The target is a LytR C-terminal domain-containing protein from Ignavibacteria.

Target sequence: MSYNLYSKLLPFNSGNKEIISTNSPTTKIQVEVLNGCGVSGIANRLTDFLREKSFDVVNMGNYRSFEIDNSIVIDRSGKLIYAQVIADSIGLNRSNIIQQINKEYLLDVTIILGNDYSQLVPLKKRS

Starting nanobody, numbered sequentially along the chain: QVQLQESGGGLVQAGGSLRLSCAASGRTSSILIMGWFRQAPGKEREFVAAISRSGDRTNYADSVKGRFTISRDNAKNTVYLQMNSLKPEDTAVYYCAAIEKGYGVGRYDYWGQGTQVTVSS

Predicted complex (target, then binder):
Amino acid sequence: MSYNLYSKLLPFNSGNKEIISTNSPTTKIQVEVLNGCGVSGIANRLTDFLREKSFDVVNMGNYRSFEIDNSIVIDRSGKLIYAQVIADSIGLNRSNIIQQINKEYLLDVTIILGNDYSQLVPLKKRS
Amino acid sequence: QVQLQESGGGLVQAGGSLRLSCAASGRTSSILIMGWFRQAPGKEREFVAAISRSGDRTNYADSVKGRFTISRDNAKNTVYLQMNSLKPEDTAVYYCAAIEKGYGVGRYDYWGQGTQVTVSS
């Protein structure tokens, strides 16, 4: 028996060491990132940014065309606020959000990166 | 290069229960989503239920919500559909299907052969 009142007299009580999670599993937006512009590694770069922001990137791949001019955010779940959060986070105008609700795909948002990728906040060129 | 095999279909009286199983083999680590679809004679195939690889996300067709439960056992690479309170309208061939990682969603890539479920009144 190695508990003691000494630990309770220190600045923090043991009962107050609750871990406050900022990333609840029920609040993670589930995202798919598709390369629609053919730039090697661009979907990986966006994925890294999204994961740093605690978004759950569940699929990454190539779109069926590399000729997408303007990046698109697709609301898959009907939770439009999730698509808006994603668009805002990457600096994409909300007018580039479309809705294609698909229950069977079990994800919230699809991002298709277009030829305008360098205008997006996480993918801008550095000096 | 993923193979899916359904089992557990059969004849059951209305109000009864069945559990369908779908065993996956091959490149099962590449599966993103598994789901169940059904097709009644003369009708189009329709979505029934889907479950994510981790099991933490599920969805159901409105017609089965509250009666059917999808679940999975990753150690066995198997997905289950528990069907309770069965109705004659549930009579169909039930297909297991899967979406592979690395492609955009937009279709299920792999399909099983189907298992017949018949609900008698």

All structures and binding outcomes here are computed rather than measured, so experiments could disagree.

## Step 1: I33F, N59D

Following I33F and N59D, the binder is predicted to bind more weakly than the starting nanobody, which remains the working design. F33 still rests against target Y105 and L106, and binder D59 still meets target K103. However, binder R107 loses its backbone hydrogen bond to target Y105. The bulkier ring may disturb that patch, though neither mutation is tested alone.

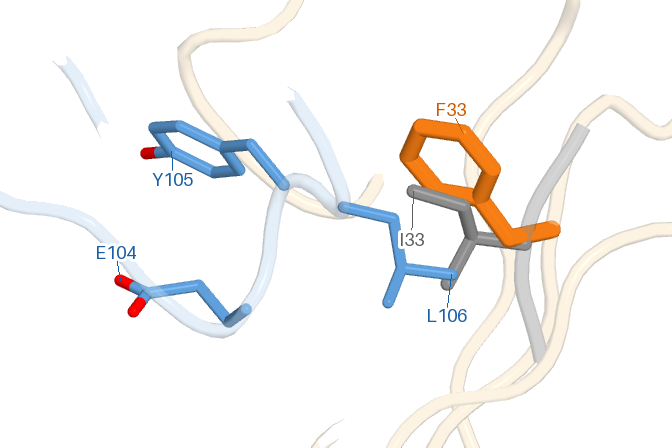
I33F beside target E104, Y105 and L106, with the old side chain gray, the new one orange and target residues blue. Only one of the repeated predictions is pictured each time, with dashes for its possible hydrogen bonds; only those that persist from model to model count as bonds in the text.

## Step 2: L32Q, G104T, V105L, Y108D

In the mutant carrying L32Q, G104T, V105L and Y108D, predicted binding is diminished. Binder V105 had nestled among target E32, Y105 and L107, whereas leucine only grazes target Y63 and Q100. At binder position 108, a tyrosine that hydrogen-bonded to target E104 gives way to a negative charge that probably repels it. Binder Q32 also loses touch with target N59.

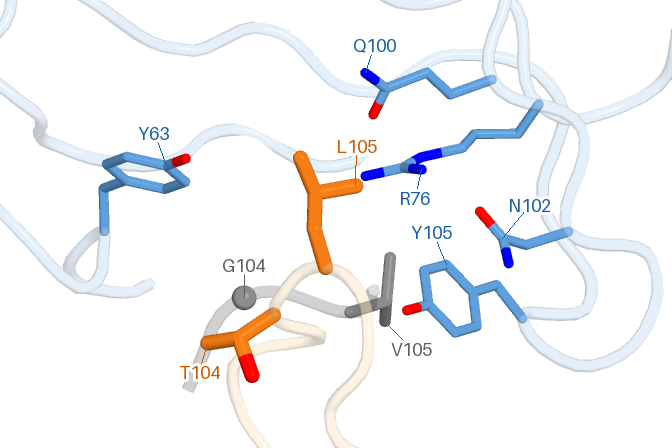
V105L and G104T near target Y63, Q100 and Y105, with the old binder overlaid on the new pose.

## Step 3: L32Y, I33F

L32Y and I33F on the binder send predicted binding far down against the working design. The original CDR1 pair touches target N59, Y105 and L106. Two adjacent rings may be too bulky there, but the mutant cannot be placed reliably, so no contacts confirm this.

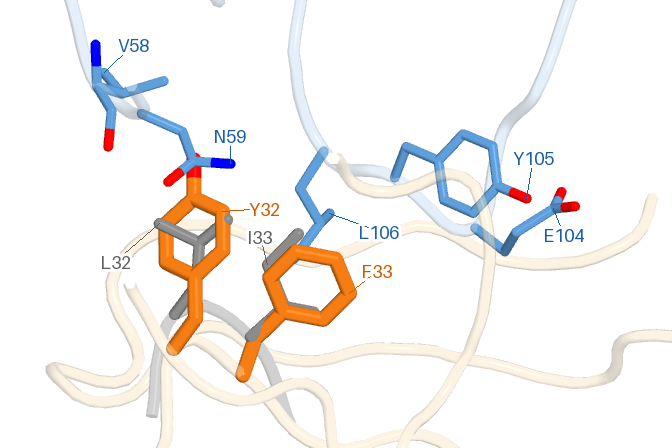
L32Y and I33F with target V58, N59, Y105 and L106.

## Step 4: I33V, G106R

Together, I33V and G106R disfavor modelled binding. The shorter V33 reaches target L106 but no longer Y105. Binder R106 gains a salt bridge to target E32, yet two backbone hydrogen bonds disappear: binder Y103 to target N59, and binder V105 to target E32. The new charge pair may come at the cost of the way CDR3 sits.

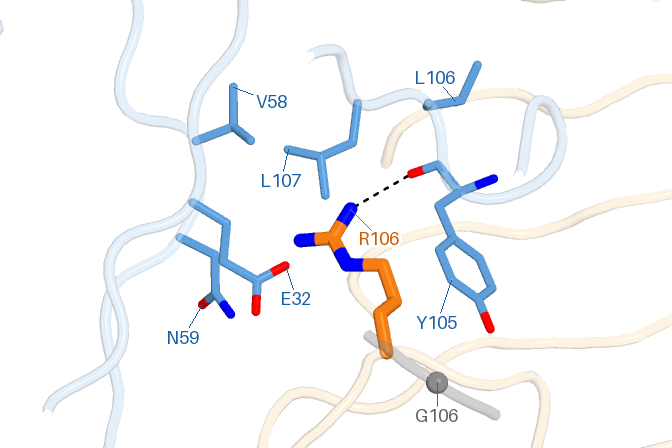
G106R among target E32, Y105 and L107.

## Step 5: I99V, R107K

The predicted outcome of I99V and R107K is no real change in binding, and neither is kept. V99 gives up isoleucine's contact with target Y105, and K107 only brushes that residue, where arginine made a backbone hydrogen bond. Both interactions appear dispensable in this setting.

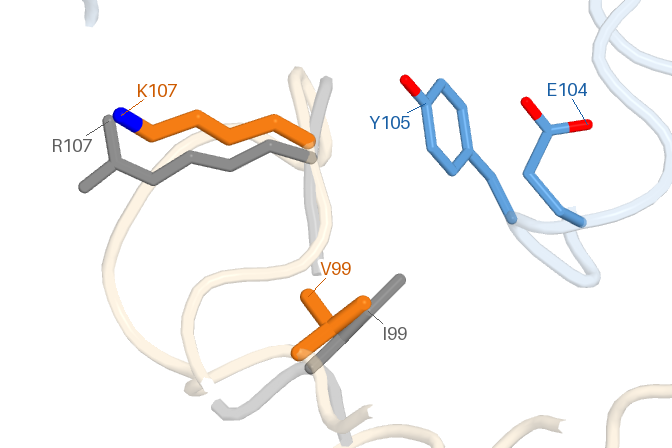
I99V and R107K near target E104 and Y105.

## Step 6: I99V, R107E

Following I99V and R107E, the binder is expected to bind more weakly. Neither new residue keeps a steady contact with target Y105. Since step 5 shares I99V, the difference points to glutamate in place of lysine at binder position 107. An acid may be unwelcome near target E104, although no direct repulsion is seen.

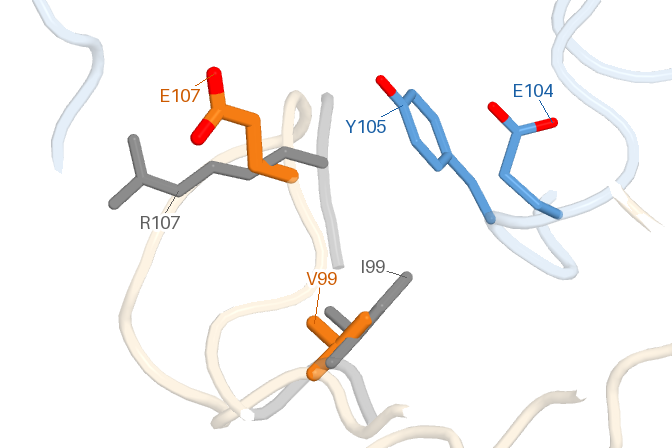
I99V and R107E near target E104 and Y105.

## Step 7: K101Q, Y108N

The K101Q and Y108N mutant shows diminished binding in the prediction. Binder position 101 only skims target N59 either way. N108 loses both the tyrosine's packing against target E104 and its hydrogen bond to that residue's backbone. The binder also shifts, giving up packing on target Q30, N59 and K103, which suggests that the ring helps set its orientation.

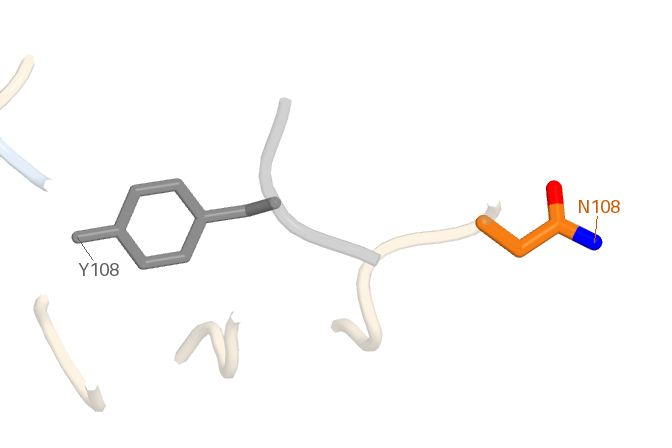
Y108N, with the old binder superimposed on the new pose and no target residue near enough to draw.

## Step 8: S29F, D56G, I99V, R107E

With S29F, D56G, I99V and R107E on the binder, computed binding is sharply down against the working design, and no dependable pose emerges. The last two mutations were already unfavorable together in step 6. Binder S29 and D56 had little or no target contact, so the contacts do not explain the larger drop.

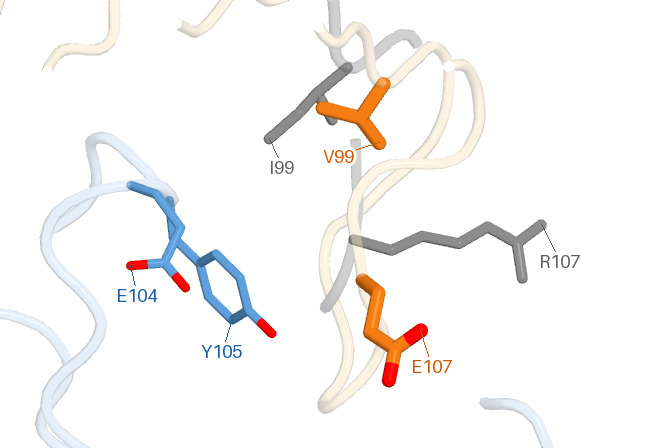
I99V and R107E alongside target E104 and Y105.

## Step 9: D56L, R57K, G102D, G106P

D56L, R57K, G102D and G106P in the binding loops strongly disfavor predicted binding. In the working design, R57 hydrogen-bonds to target Q30 and pairs with target D108, while G102 and G106 make backbone hydrogen bonds to target N59 and Y105, respectively. Replacing both glycines may strain CDR3, but the new pose is too uncertain to show what breaks.

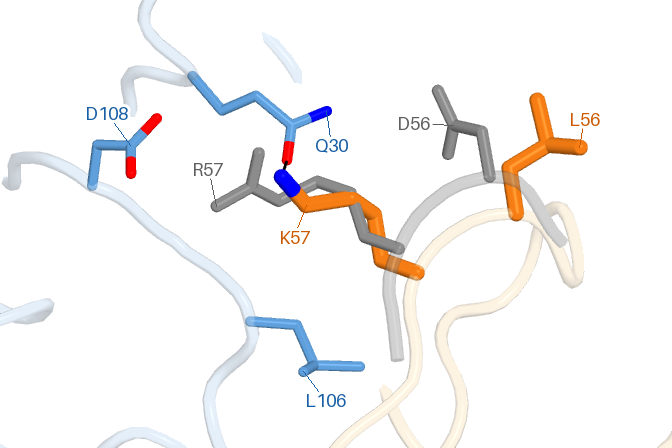
D56L and R57K with target Q30, L106 and D108.

## Step 10: R57E, G104S

The outcome of R57E and G104S is a predicted loss of binding. Binder E57 still lies against target Q30, but the hydrogen bond to it and the salt bridge to target D108 are gone. S104 picks up a contact with target L34, while binder I99 and R107 lose interactions with target Y105. Reversing the charge beside an aspartate is the likeliest cause.

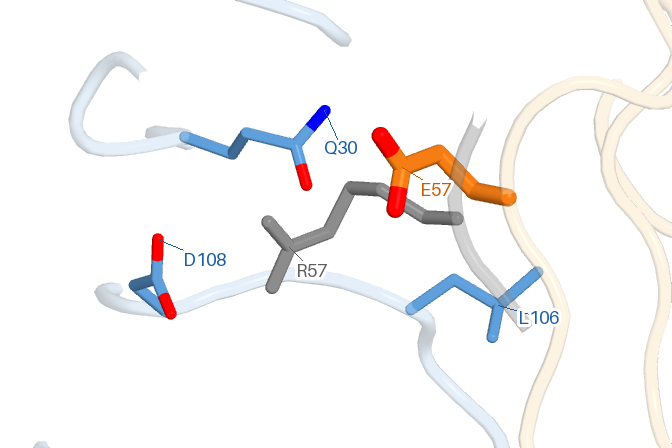
R57E beside target Q30, L106 and D108.

## Step 11: L32V, G106P

Following L32V and G106P, the modelled binder holds the target more weakly. V32 no longer reaches target N59. P106 retains a backbone hydrogen bond to target Y105 and presses against target E32, but binder G102, Y103 and V105 lose their backbone bonds to target N59 and E32. As in step 4, a residue at 106 that engages target E32 coincides with a loosened CDR3.

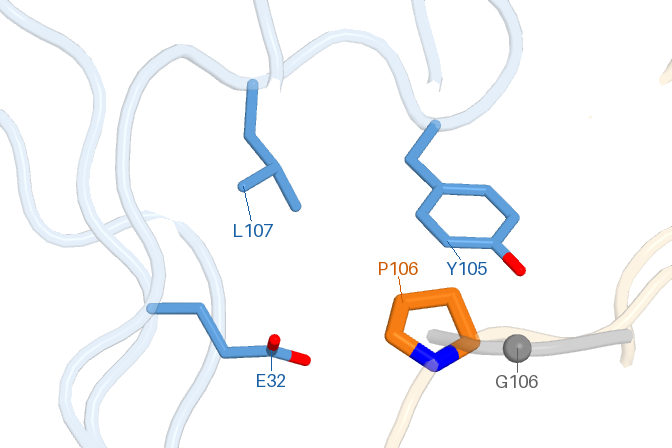
G106P among target E32, Y105 and L107.

## Step 12: T58S, G106D

In the T58S and G106D mutant, predicted binding is enhanced, and both mutations enter the working design. D106 keeps the backbone hydrogen bond to target Y105 and adds a salt bridge to target R64. Unlike the arginine and proline variants, this one preserves the neighboring backbone bonds. Binder position 58 remains only marginally in contact with target L106, so the salt bridge is the more plausible source of the gain.

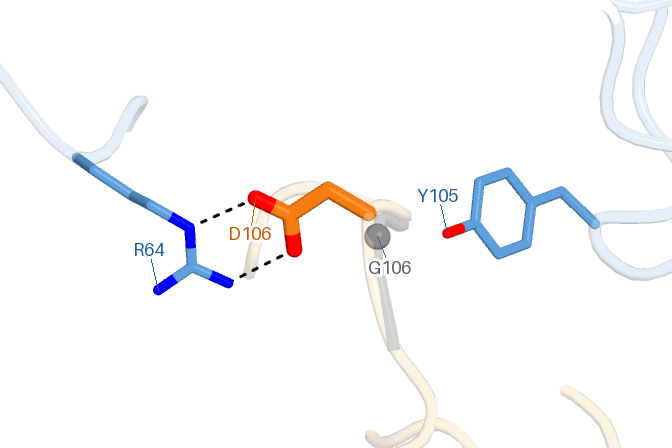
G106D with target R64 and Y105.

## Step 13: A50P, S52I

A50P and S52I on the binder bring computed binding up against the working design, and both are carried forward. P50 adds target E104 to its contact with L106. Where serine hardly met the target, I52 makes a hydrophobic contact with target V58, as binder L32 now does too.

Binder R57 moves a hydrogen bond from the backbone of target L106 to that of K28. Binder N59 and D62 lose their packing and salt bridge with target K103, a cost the new contacts seem to outweigh.

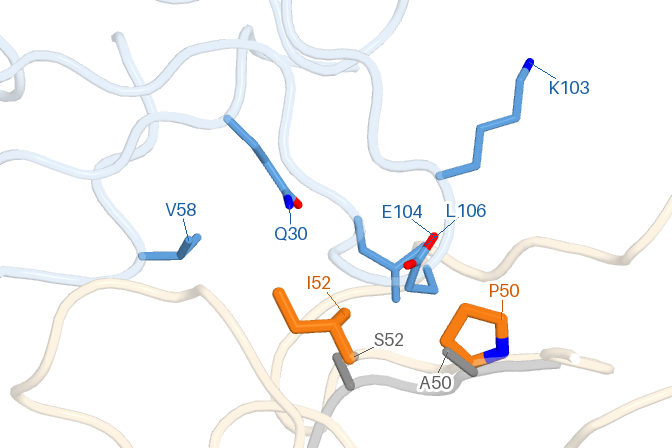
A50P and S52I near target V58, E104 and L106.

## Step 14: I33V, Y103K

I33V and Y103K within the binding loops heavily disfavor modelled binding. V33 has only glancing contact with target Y105 and L106, and binder L32 and I52 both come away from target V58. Binder K103 keeps the backbone hydrogen bond to target N59. Reduced packing at position 33 echoes step 4, though the added charge could also contribute.

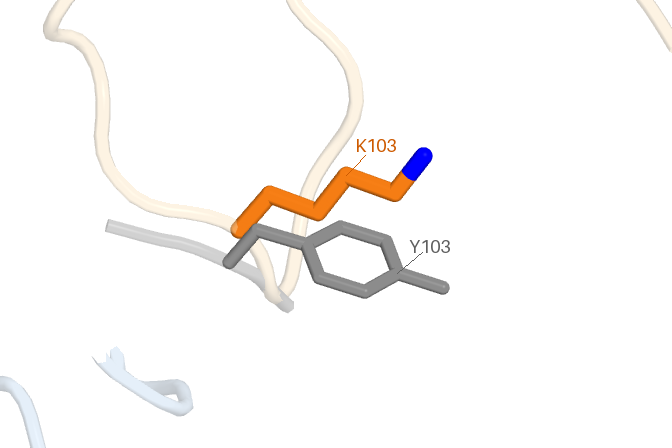
Y103K, with the old binder aligned to the new pose and no target residue within drawing range.

## Step 15: P50A, Y103I, G104F, R107G

The outcome of P50A, Y103I, G104F and R107G is a predicted gain in binding, and all four are kept. Glycine at 104 scarcely touched the target, whereas phenylalanine lies against target L34, Y63, R64 and T110. Filling this space probably drives the gain, though no variant isolates it.

Binder I103 and G107 preserve the backbone hydrogen bonds to target N59 and Y105, and the restored A50 contacts target L106 but not E104. Binder V105 gains a backbone bond to target R76, while D106 loses its own to target Y105.

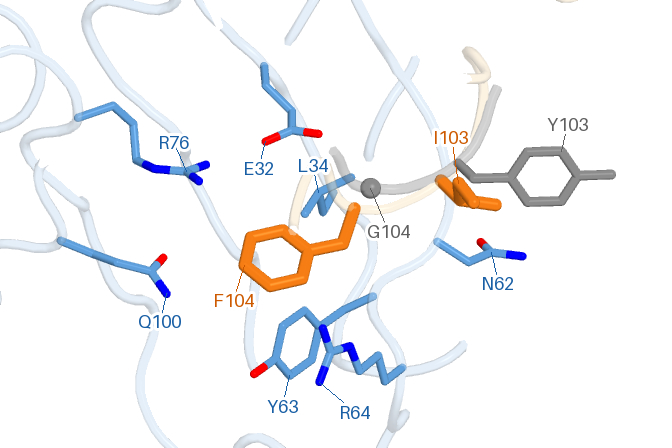
G104F and Y103I near target L34, N62, Y63 and R64.

## What this target wants

The best design is that of step 15, with a confidently modelled interface and far stronger predicted binding than the start. It carries S52I, T58S, Y103I, G104F, G106D and R107G.

Final sequence: QVQLQESGGGLVQAGGSLRLSCAASGRTSSILIMGWFRQAPGKEREFVAAIIRSGDRSNYADSVKGRFTISRDNAKNTVYLQMNSLKPEDTAVYYCAAIEKGIFVDGYDYWGQGTQVTVSS

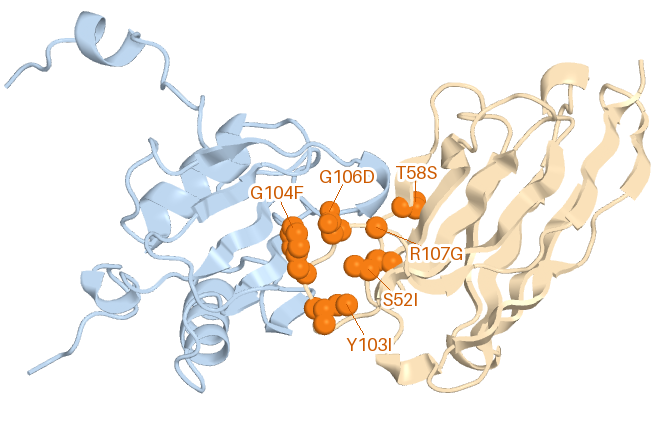
The final complex, with the target pale blue, the binder pale orange and side chains that differ from the start as orange spheres.

The predictions favor a CDR3 held by backbone hydrogen bonds, from binder positions 102 and 103 to target N59 and from V105 to target E32 and R76. On that base, they favor an aromatic ring at 104 against target L34 and Y63, an acid at 106 facing target R64, and tyrosine at 108 against target E104 and Y105. Binder positions 103 and 107 bond through the backbone and accept isoleucine and glycine, respectively.

Outside CDR3, the favored binder has aliphatic side chains: L32 on target N59, I33 on target Y105 and L106, and I52 on target V58. It also keeps F47 against target E104 and a positive R57 paired with target D108.

The predictions argue against resizing binder residues 32 and 33, acids at 57 or 107, lysine at 103, arginine or proline at 106, and small polar residues at 108. Every step combines mutations, so these preferences for single positions remain inferences.